Target, the ribosomal silencing factor RsfS from Clostridiaceae: MIGETKNMAIEIGKIADAKKGQDIVILDIRQISSFADYFVIASGTSTRHVKAIADEIEDQMKDKGFELNHKEGYDSGTWILMDYNTVIVHIFIEEQRSFYSIERVWRDATQLGIDI

Starting binder, a 123-residue nanobody: EVQLVESGGGLVQAGGSLRLFCAASGFTNRFYTASWLRQAPGKRREWVALIDYLGITEYADSVKDRFTISRDNAKNTVSLQMNSLKPEDTAIYFCARMGATKDPFDLDNYDYWGQGTQVTVSS

Co-folded model of the target and the binder:
């Protein structure tokens, strides 16, 4: 199951990249927290772009049989959180990405080598 | 309906410890930030500590190294361990919660508040 969860995180990262998401990072947080296995983090250039990335991820993952459990922050589009249970997706407008909580997770996590 | 209820307050001697609890009912997801705030008589409400949905914590300088915030997602509780208490810590302590994707230092973002619990630290 870990291999499937890792592949799901990578697929989400590729979808974000195809939608021109910026600074895409996939973090393995299994050693830091029991909350989830992976974070997928991306930036958009506008609230409209952030929403478009979120929409594309949701649409493509649904077609692959993965249902979104929870989505938060969509209406504002400054920071969208998408909960796939073991994979948590964070999509930010650039200035929100430095929000201290997420920066702290990035610092201590093992980054996967999918630099798109 | 979401409700927050604080407990664990009381009278304690300076140098002592107390543990506050904030129980929630009606919450349906794990993506929240929780804070403790306090208000001493004649003073403005001040932020004390927060814990986000990842378990990352921040503390006011006045309580750093003495207070520890923690959360138990299974019990839907947030707690505040208060050690080395000082008379200056005397206040009504409130817990509050907000959604994960907002600025936790903007008090207008906290949608849910408890009624408060009194902590009194005597010399």
């Amino acid at each position: 199951m870990i291999g499937e969860t890792k592949n799901m995180a990578i697929e989400i990262g590729k979808i974000a990249d195809a939608k021109k998401g910026q600074d895409i990072v996939i973090l393995d947080i299994r050693q830091i927290s029991s909350f989830a296995d992976y974070f997928v983090i991306a930036s958009g250039t506008s609230t409209r772009h952030v929403k478009a990335i979120a929409d594309e991820i949701e649409d493509q993952m649904k077609d692959k049989g993965f249902e979104l459990n929870h989505k938060e922050g969509y209406d504002s589009g400054t920071w969208i959180l998408m909960d796939y249970n073991t994979v948590i997706v964070h999509i930010f407008i650039e200035e929100q990405r430095s929000f201290y909580s997420i920066e702290r997770v990035w610092r201590d996590a093992t980054q996967l080598g999918i630099d798109i | 309906e979401v409700q927050l209820v604080e407990s664990g307050g009381g009278l304690v001697q300076a140098g002592g410890s107390l543990r506050l609890f904030c129980a929630a009912s009606g919450f349906t997801n794990r993506f929240y930030t929780a804070s403790w705030l306090r208000q001493a008589p004649g003073k403005r409400r001040e932020w004390v500590a927060l814990i986000d949905y990842l378990g990352i914590t921040e503390y006011a300088d006045s309580v750093k190294d003495r207070f520890t915030i923690s959360r138990d997602n299974a019990k839907n509780t947030v707690s505040l361990q208060m050690n080395s208490l000082k008379p200056e810590d005397t206040a009504i302590y409130f817990c509050a919660r907000m959604g994960a994707t907002k600025d936790p230092f903007d008090l207008d973002n906290y949608d849910y508040w408890g009624q408060g619990t009194q902590v009194t630290v005597s010399s």

The site spans target strands carrying F39, H70, E72, W79, L81, D83, I88 and H90, loop residues including F35 and N85, and a helical stretch around S101 and R104. At the start, binder R30 and F31 in CDR1 sit by target F35 and D83. In CDR2, binder Y53 hydrogen-bonds to target H90, and in CDR3, binder A100 and T101 reach target E72 and W79. Numbering is sequential along each chain and follows no antibody scheme. All structures and binding outcomes here are computed, and none has been measured.

Design 1 makes D52N, L54W and I56F in CDR2. This variant is predicted to engage the target more strongly than the starting sequence. Binder L54 rests only on target F39, whereas W54 spreads across target W79, H90, Y100, I102 and V105. Binder position 56 moves from target S101 and R104 to F99 and Y100, while binder N52 just grazes target Y100. Binder F105 also comes to lie on target F99. Larger rings plausibly suit this aromatic, hydrophobic patch, though the mutations are not separated here. This becomes the parent sequence, on which further mutations are made.

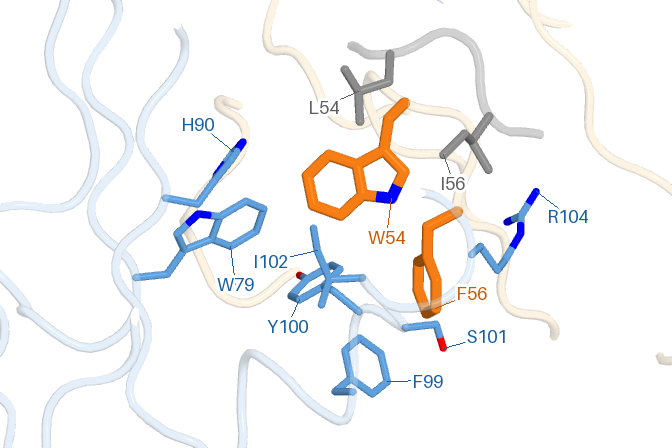
Binder L54W and I56F, with old side chains in gray, new ones in orange, and target residues including W79, H90, F99 and Y100 in blue. Each close-up shows one of several predicted models, with close polar atoms joined by dashes; the description keeps to bonds found in a majority of the models.

Design 2 makes D111P in CDR3. The mutation is expected to leave the strength of the complex about unchanged. Neither aspartate nor proline keeps a lasting contact with the target, which fits a neutral result. The parent sequence retains D111.

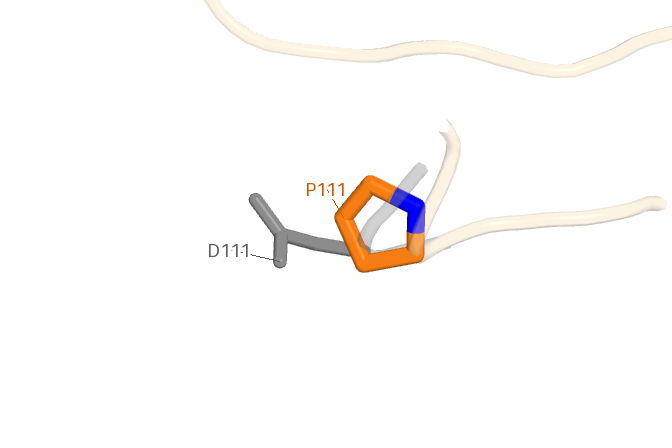
Binder D111P, with no target residue near enough to draw.

Design 3 makes G99D in CDR3. Computed outcome: likely a tighter binder than the parent sequence. The glycine only brushes target E72, and the aspartate places a negative charge near that glutamate, which is normally unfavorable. However, binder T101 gains a hydrogen bond to target E72 as binder N29 loses one. The loop may settle more favorably, but the contacts do not clearly explain the gain. G99D is carried forward.

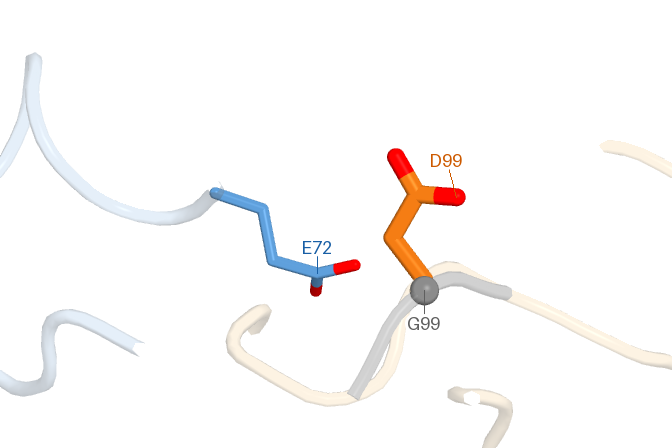
Binder G99D beside target E72.

Design 4 makes N52D in CDR2. Once the starting aspartate is restored, the nanobody becomes a far weaker binder in the prediction. Binder N52 only skims target W79 and Y100, yet with D52 the complex cannot be modelled reliably. A charge may be costly beside the aromatic packing that CDR2 now makes, although there are no dependable contacts to confirm this. N52 stays.

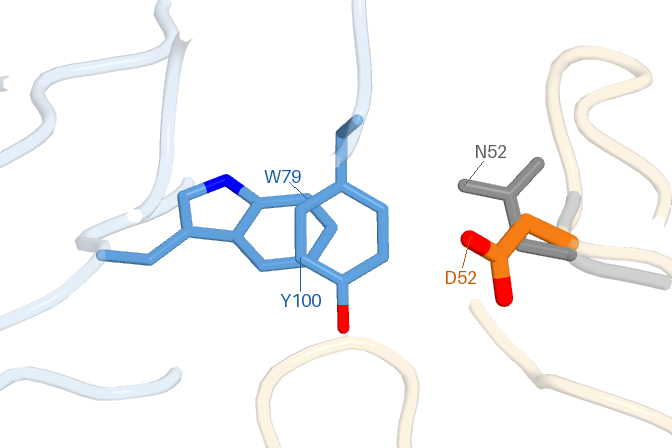
Binder N52D near target W79 and Y100.

Design 5 makes Y53N, W54Y and F56T in CDR2. This variant is predicted to engage the target far less strongly than the parent sequence, and it has no reliable bound arrangement. In the parent, binder Y53 lies against target F35, F39, L81 and H90, while binder W54 and F56 cover the helical side of the site. Shrinking all three probably removes too much hydrophobic surface. None is kept.

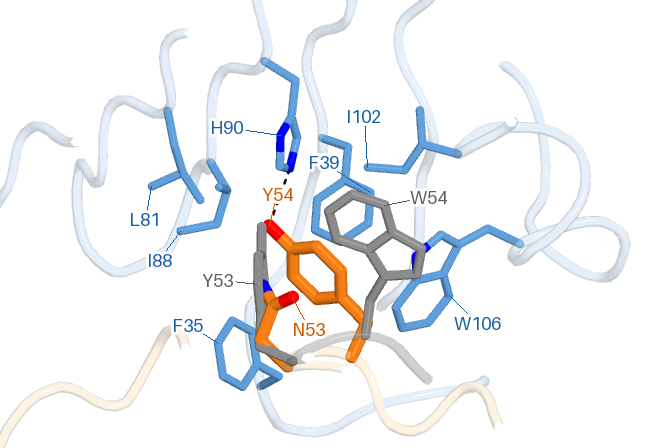
Binder W54Y and Y53N among target F35, F39, L81, H90 and W106.

Design 6 makes F56L in CDR2. The mutation is expected to weaken the complex. Leucine still reaches target Y100 and picks up target V105, but gives up target F99. Binder T101 also loses a hydrogen bond to the backbone of target G73. Hydrophobicity alone seems a partial substitute for a ring lying against aromatic partners. F56 stays.

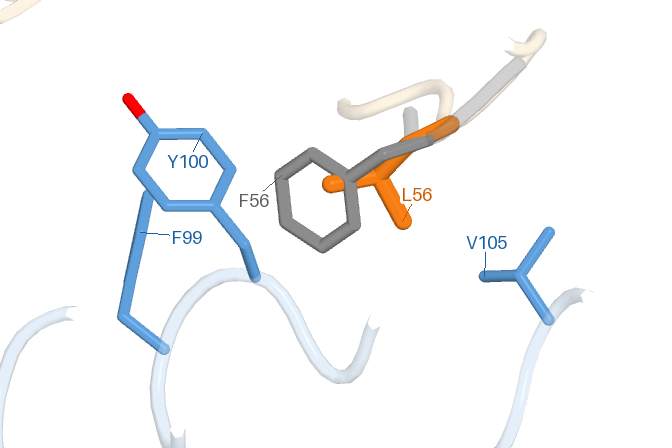
Binder F56L with target F99, Y100 and V105.

Design 7 makes W54V in CDR2. Computed outcome: likely a far looser binder than the parent sequence. The tryptophan spans target F39, W79, H90, Y100, I102, V105 and W106. Valine retains only target F39 and W106, adding a backbone hydrogen bond to the latter. This single mutation suggests that the broad indole matters because it touches the strands and the helical stretch at once. W54 stays.

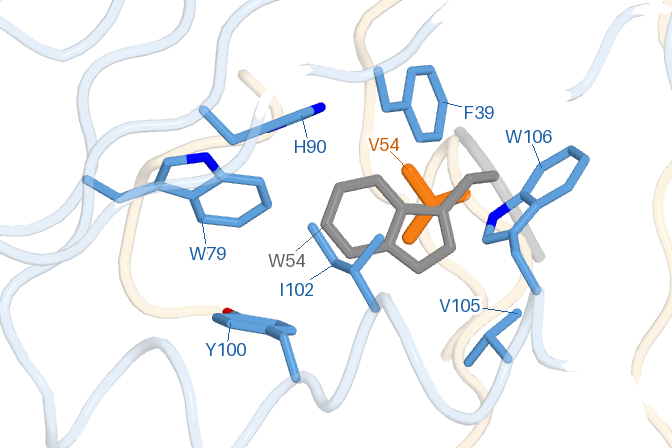
Binder W54V amid target F39, W79, H90, Y100, I102, V105 and W106.

Design 8 makes R30H and F31V in CDR1. With these in place, the modelled binder becomes much weaker. Binder R30 forms a salt bridge with target D83 and hydrogen-bonds to the backbone of target F35 and N85, whereas histidine scarcely reaches F35. Binder F31 nestles among target F35, H70, L81, D83 and I88, of which valine keeps only L81. Both shorter side chains lose contacts, so either could contribute. The parent sequence stands.

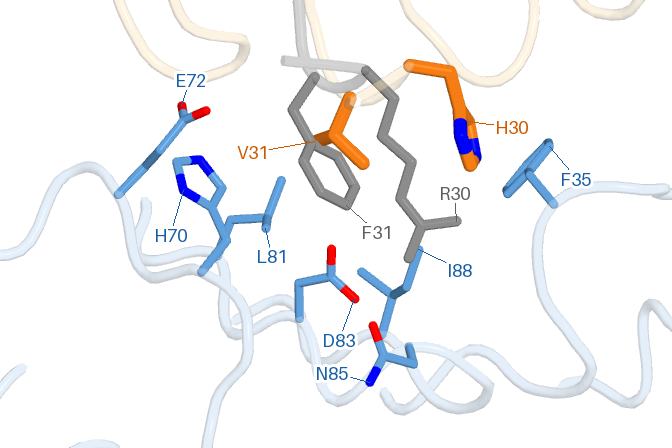
Binder F31V and R30H facing target F35, H70, L81, D83, N85 and I88.

Design 9 makes F31L in CDR1 and T101N in CDR3. The variant is predicted to hold the target far less strongly than the parent sequence. No trustworthy placement emerges, so only the old contacts can be read. The mutations remove the ring of binder F31 and replace a threonine that sits against target W79 and hydrogen-bonds to target E72 and the G73 backbone. Disturbing either fit could account for the loss. Both are dropped.

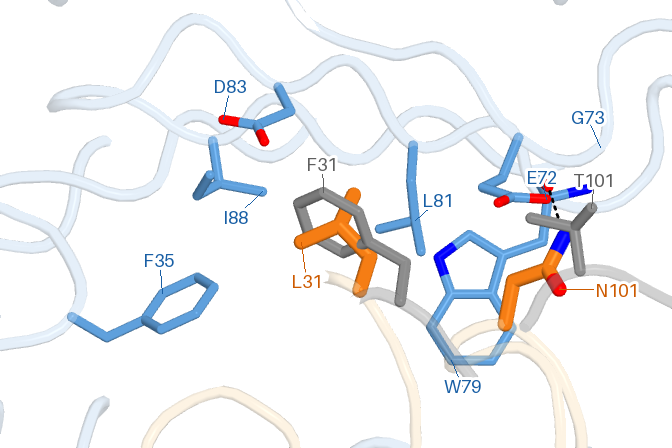
Binder F31L and T101N with target F35, E72, G73, W79 and L81.

Design 10 makes R30K in CDR1 and N52S in CDR2. The pair is expected to weaken the complex greatly. Lysine keeps its contacts with target F35 but, despite its positive charge, loses the salt bridge to target D83 and the bond to target N85. Serine makes no lasting contact. Binder F31 also slips off target F35, and binder W54 off target H90. Arginine's branched tip may bridge partners that lysine cannot, but N52S may share the cost. Neither is kept.

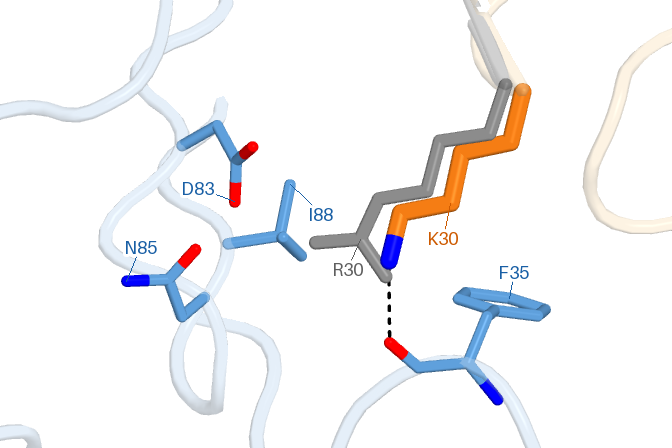
Binder R30K near target F35, D83, N85 and I88.

Design 11 makes R30L in CDR1 and F56Y in CDR2. Computed outcome: likely a looser binder than the parent sequence. Leucine leans on target F35 without any of arginine's polar bonds. Tyrosine preserves the packing against target F99 and Y100, although binder F105 loses its own contact with target F99. The missing polar bonds are a plausible cause, but this pairing cannot show that tyrosine is harmless. The parent sequence stands.

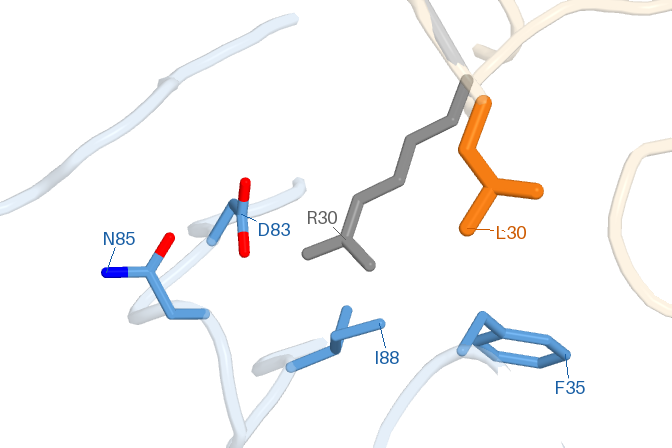
Binder R30L near target F35, D83, N85 and I88.

Design 12 makes F56L in CDR2 and F105G in CDR3. Once both are introduced, predicted binding becomes far weaker. Leucine now touches only target V105, and glycine has no stable contact, so target F99 loses both of these aromatic partners. The drop exceeds that of F56L alone, suggesting that binder F105 contributes through packing or by steadying its loop. Both phenylalanines stay.

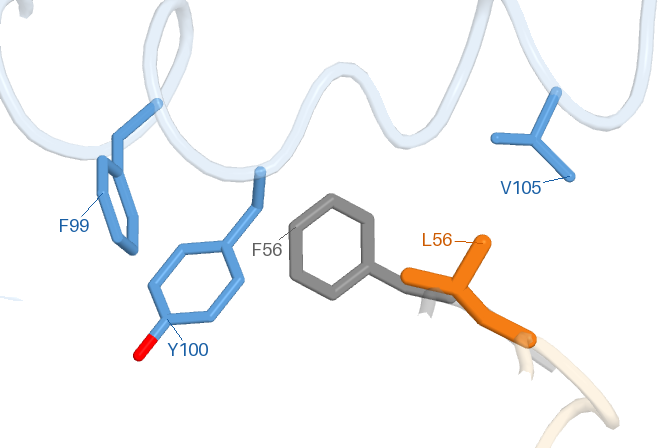
Binder F56L alongside target F99, Y100 and V105.

Design 13 makes L107E and D111P in CDR3. This variant is predicted to engage the target more strongly than the parent sequence. Neither position has a persistent target contact before or after, though binder N29 regains its hydrogen bond to target E72. An indirect effect on loop shape is possible, but local contacts do not explain the result. D111P was neutral in an earlier background, so the benefit may come from L107E or from the combination. Both are carried forward.

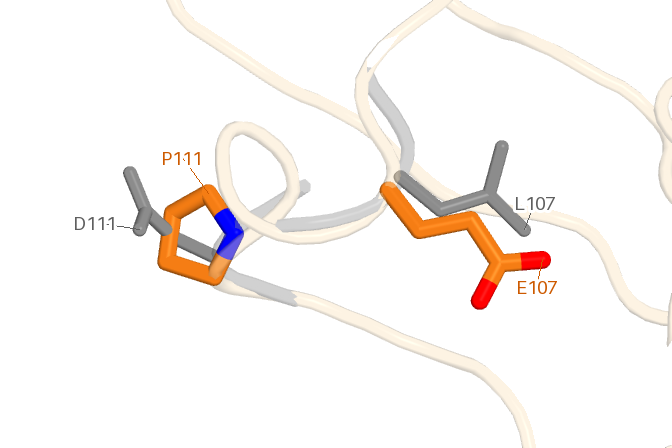
Binder L107E and D111P, with no target residue near enough to draw.

Design 14 makes D99Y, A100M and F105R in CDR3. Together they are expected to weaken the complex sharply. Tyrosine only grazes target E72, methionine settles on target W79 and L81, and arginine still rests on target F99. Meanwhile, binder positions 100 and 101 lose their hydrogen bonds to target E72, and binder T101 its bond to target G73. New packing and the removal of a like-charge pairing apparently fail to make up for that network. None is kept.

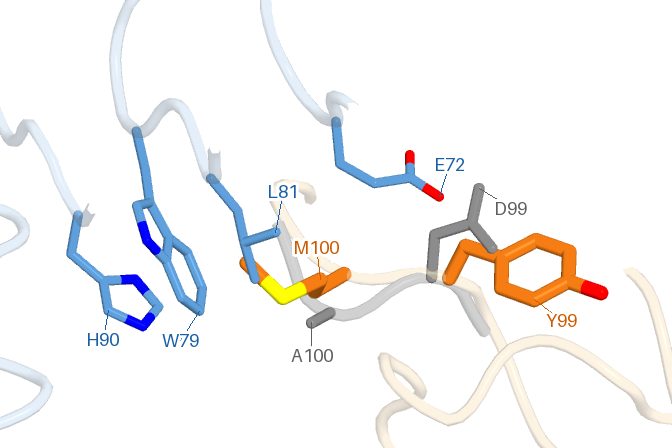
Binder A100M and D99Y with target E72, W79, L81 and H90.

Design 15 makes W54L and F56I, restoring the starting residues at these CDR2 positions. Computed outcome: likely a much looser binder than the parent sequence. Leucine reaches only target F39 and isoleucine only target V105, while binder F105 comes away from target F99. The other retained mutations appear unable to compensate for the missing rings. The parent sequence stands.

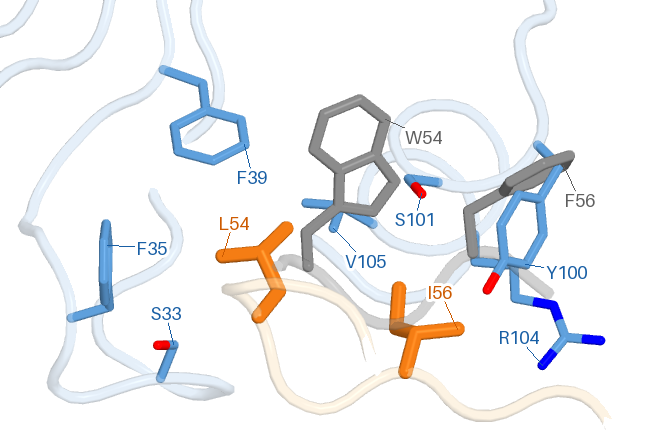
Binder W54L and F56I with target residues including F39, Y100, S101, R104 and V105.

Design 16 makes F56I alone. With this mutation, the nanobody becomes a far weaker binder in the model. Isoleucine trades target F99 and Y100 for V105. Binder W54 also loses target Y100, and binder T101 its hydrogen bonds to target E72, although binder P104 now touches target Y100. The penalty is larger than for leucine in the earlier parent, perhaps because branching near the backbone fits poorly here. F56 stays.

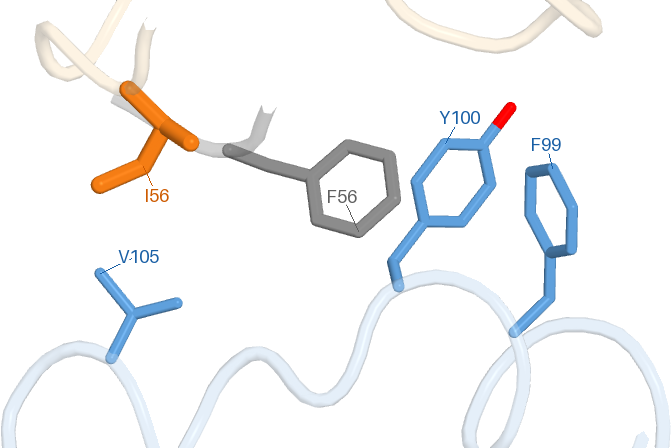
Binder F56I next to target F99, Y100 and V105.

The best sequence overall is design 13, which carries D52N, L54W, I56F, G99D, L107E and D111P and is predicted to bind far better than the start, with a confidently modelled interface.

Final binder: EVQLVESGGGLVQAGGSLRLFCAASGFTNRFYTASWLRQAPGKRREWVALINYWGFTEYADSVKDRFTISRDNAKNTVSLQMNSLKPEDTAIYFCARMDATKDPFDEDNYPYWGQGTQVTVSS

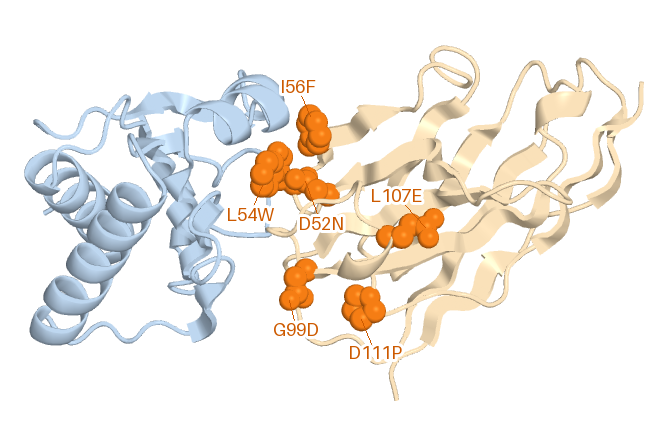
The whole final complex, with the target in pale blue, the binder in pale orange and side chains that differ from the start as orange spheres.

The predictions favor a binder that covers this target's hydrophobic face with aromatic side chains. Binder W54 reaches from target F39, W79 and H90 to the helical stretch, binder F56 lies on target F99 and Y100, and binder F105 adds to the cover of target F99. Binder F31 and Y53 fill the region around target F35 and L81, though their value is inferred only from combined mutations.

Around that core, the favored polar contacts are an arginine at binder position 30 reaching target D83 and the nearby backbone, and binder A100 and T101 hydrogen-bonding to the target's E72 and G73 segment. The predictions also prefer neutral asparagine at binder position 52, aspartate over glycine at 99, and E107 with P111, for reasons that direct contacts leave unclear.

They disfavor small or aliphatic replacements at binder positions 54 and 56, aspartate at 52 alongside those rings, and combinations that shrink the CDR1 side chains or break the CDR3 hydrogen bonds.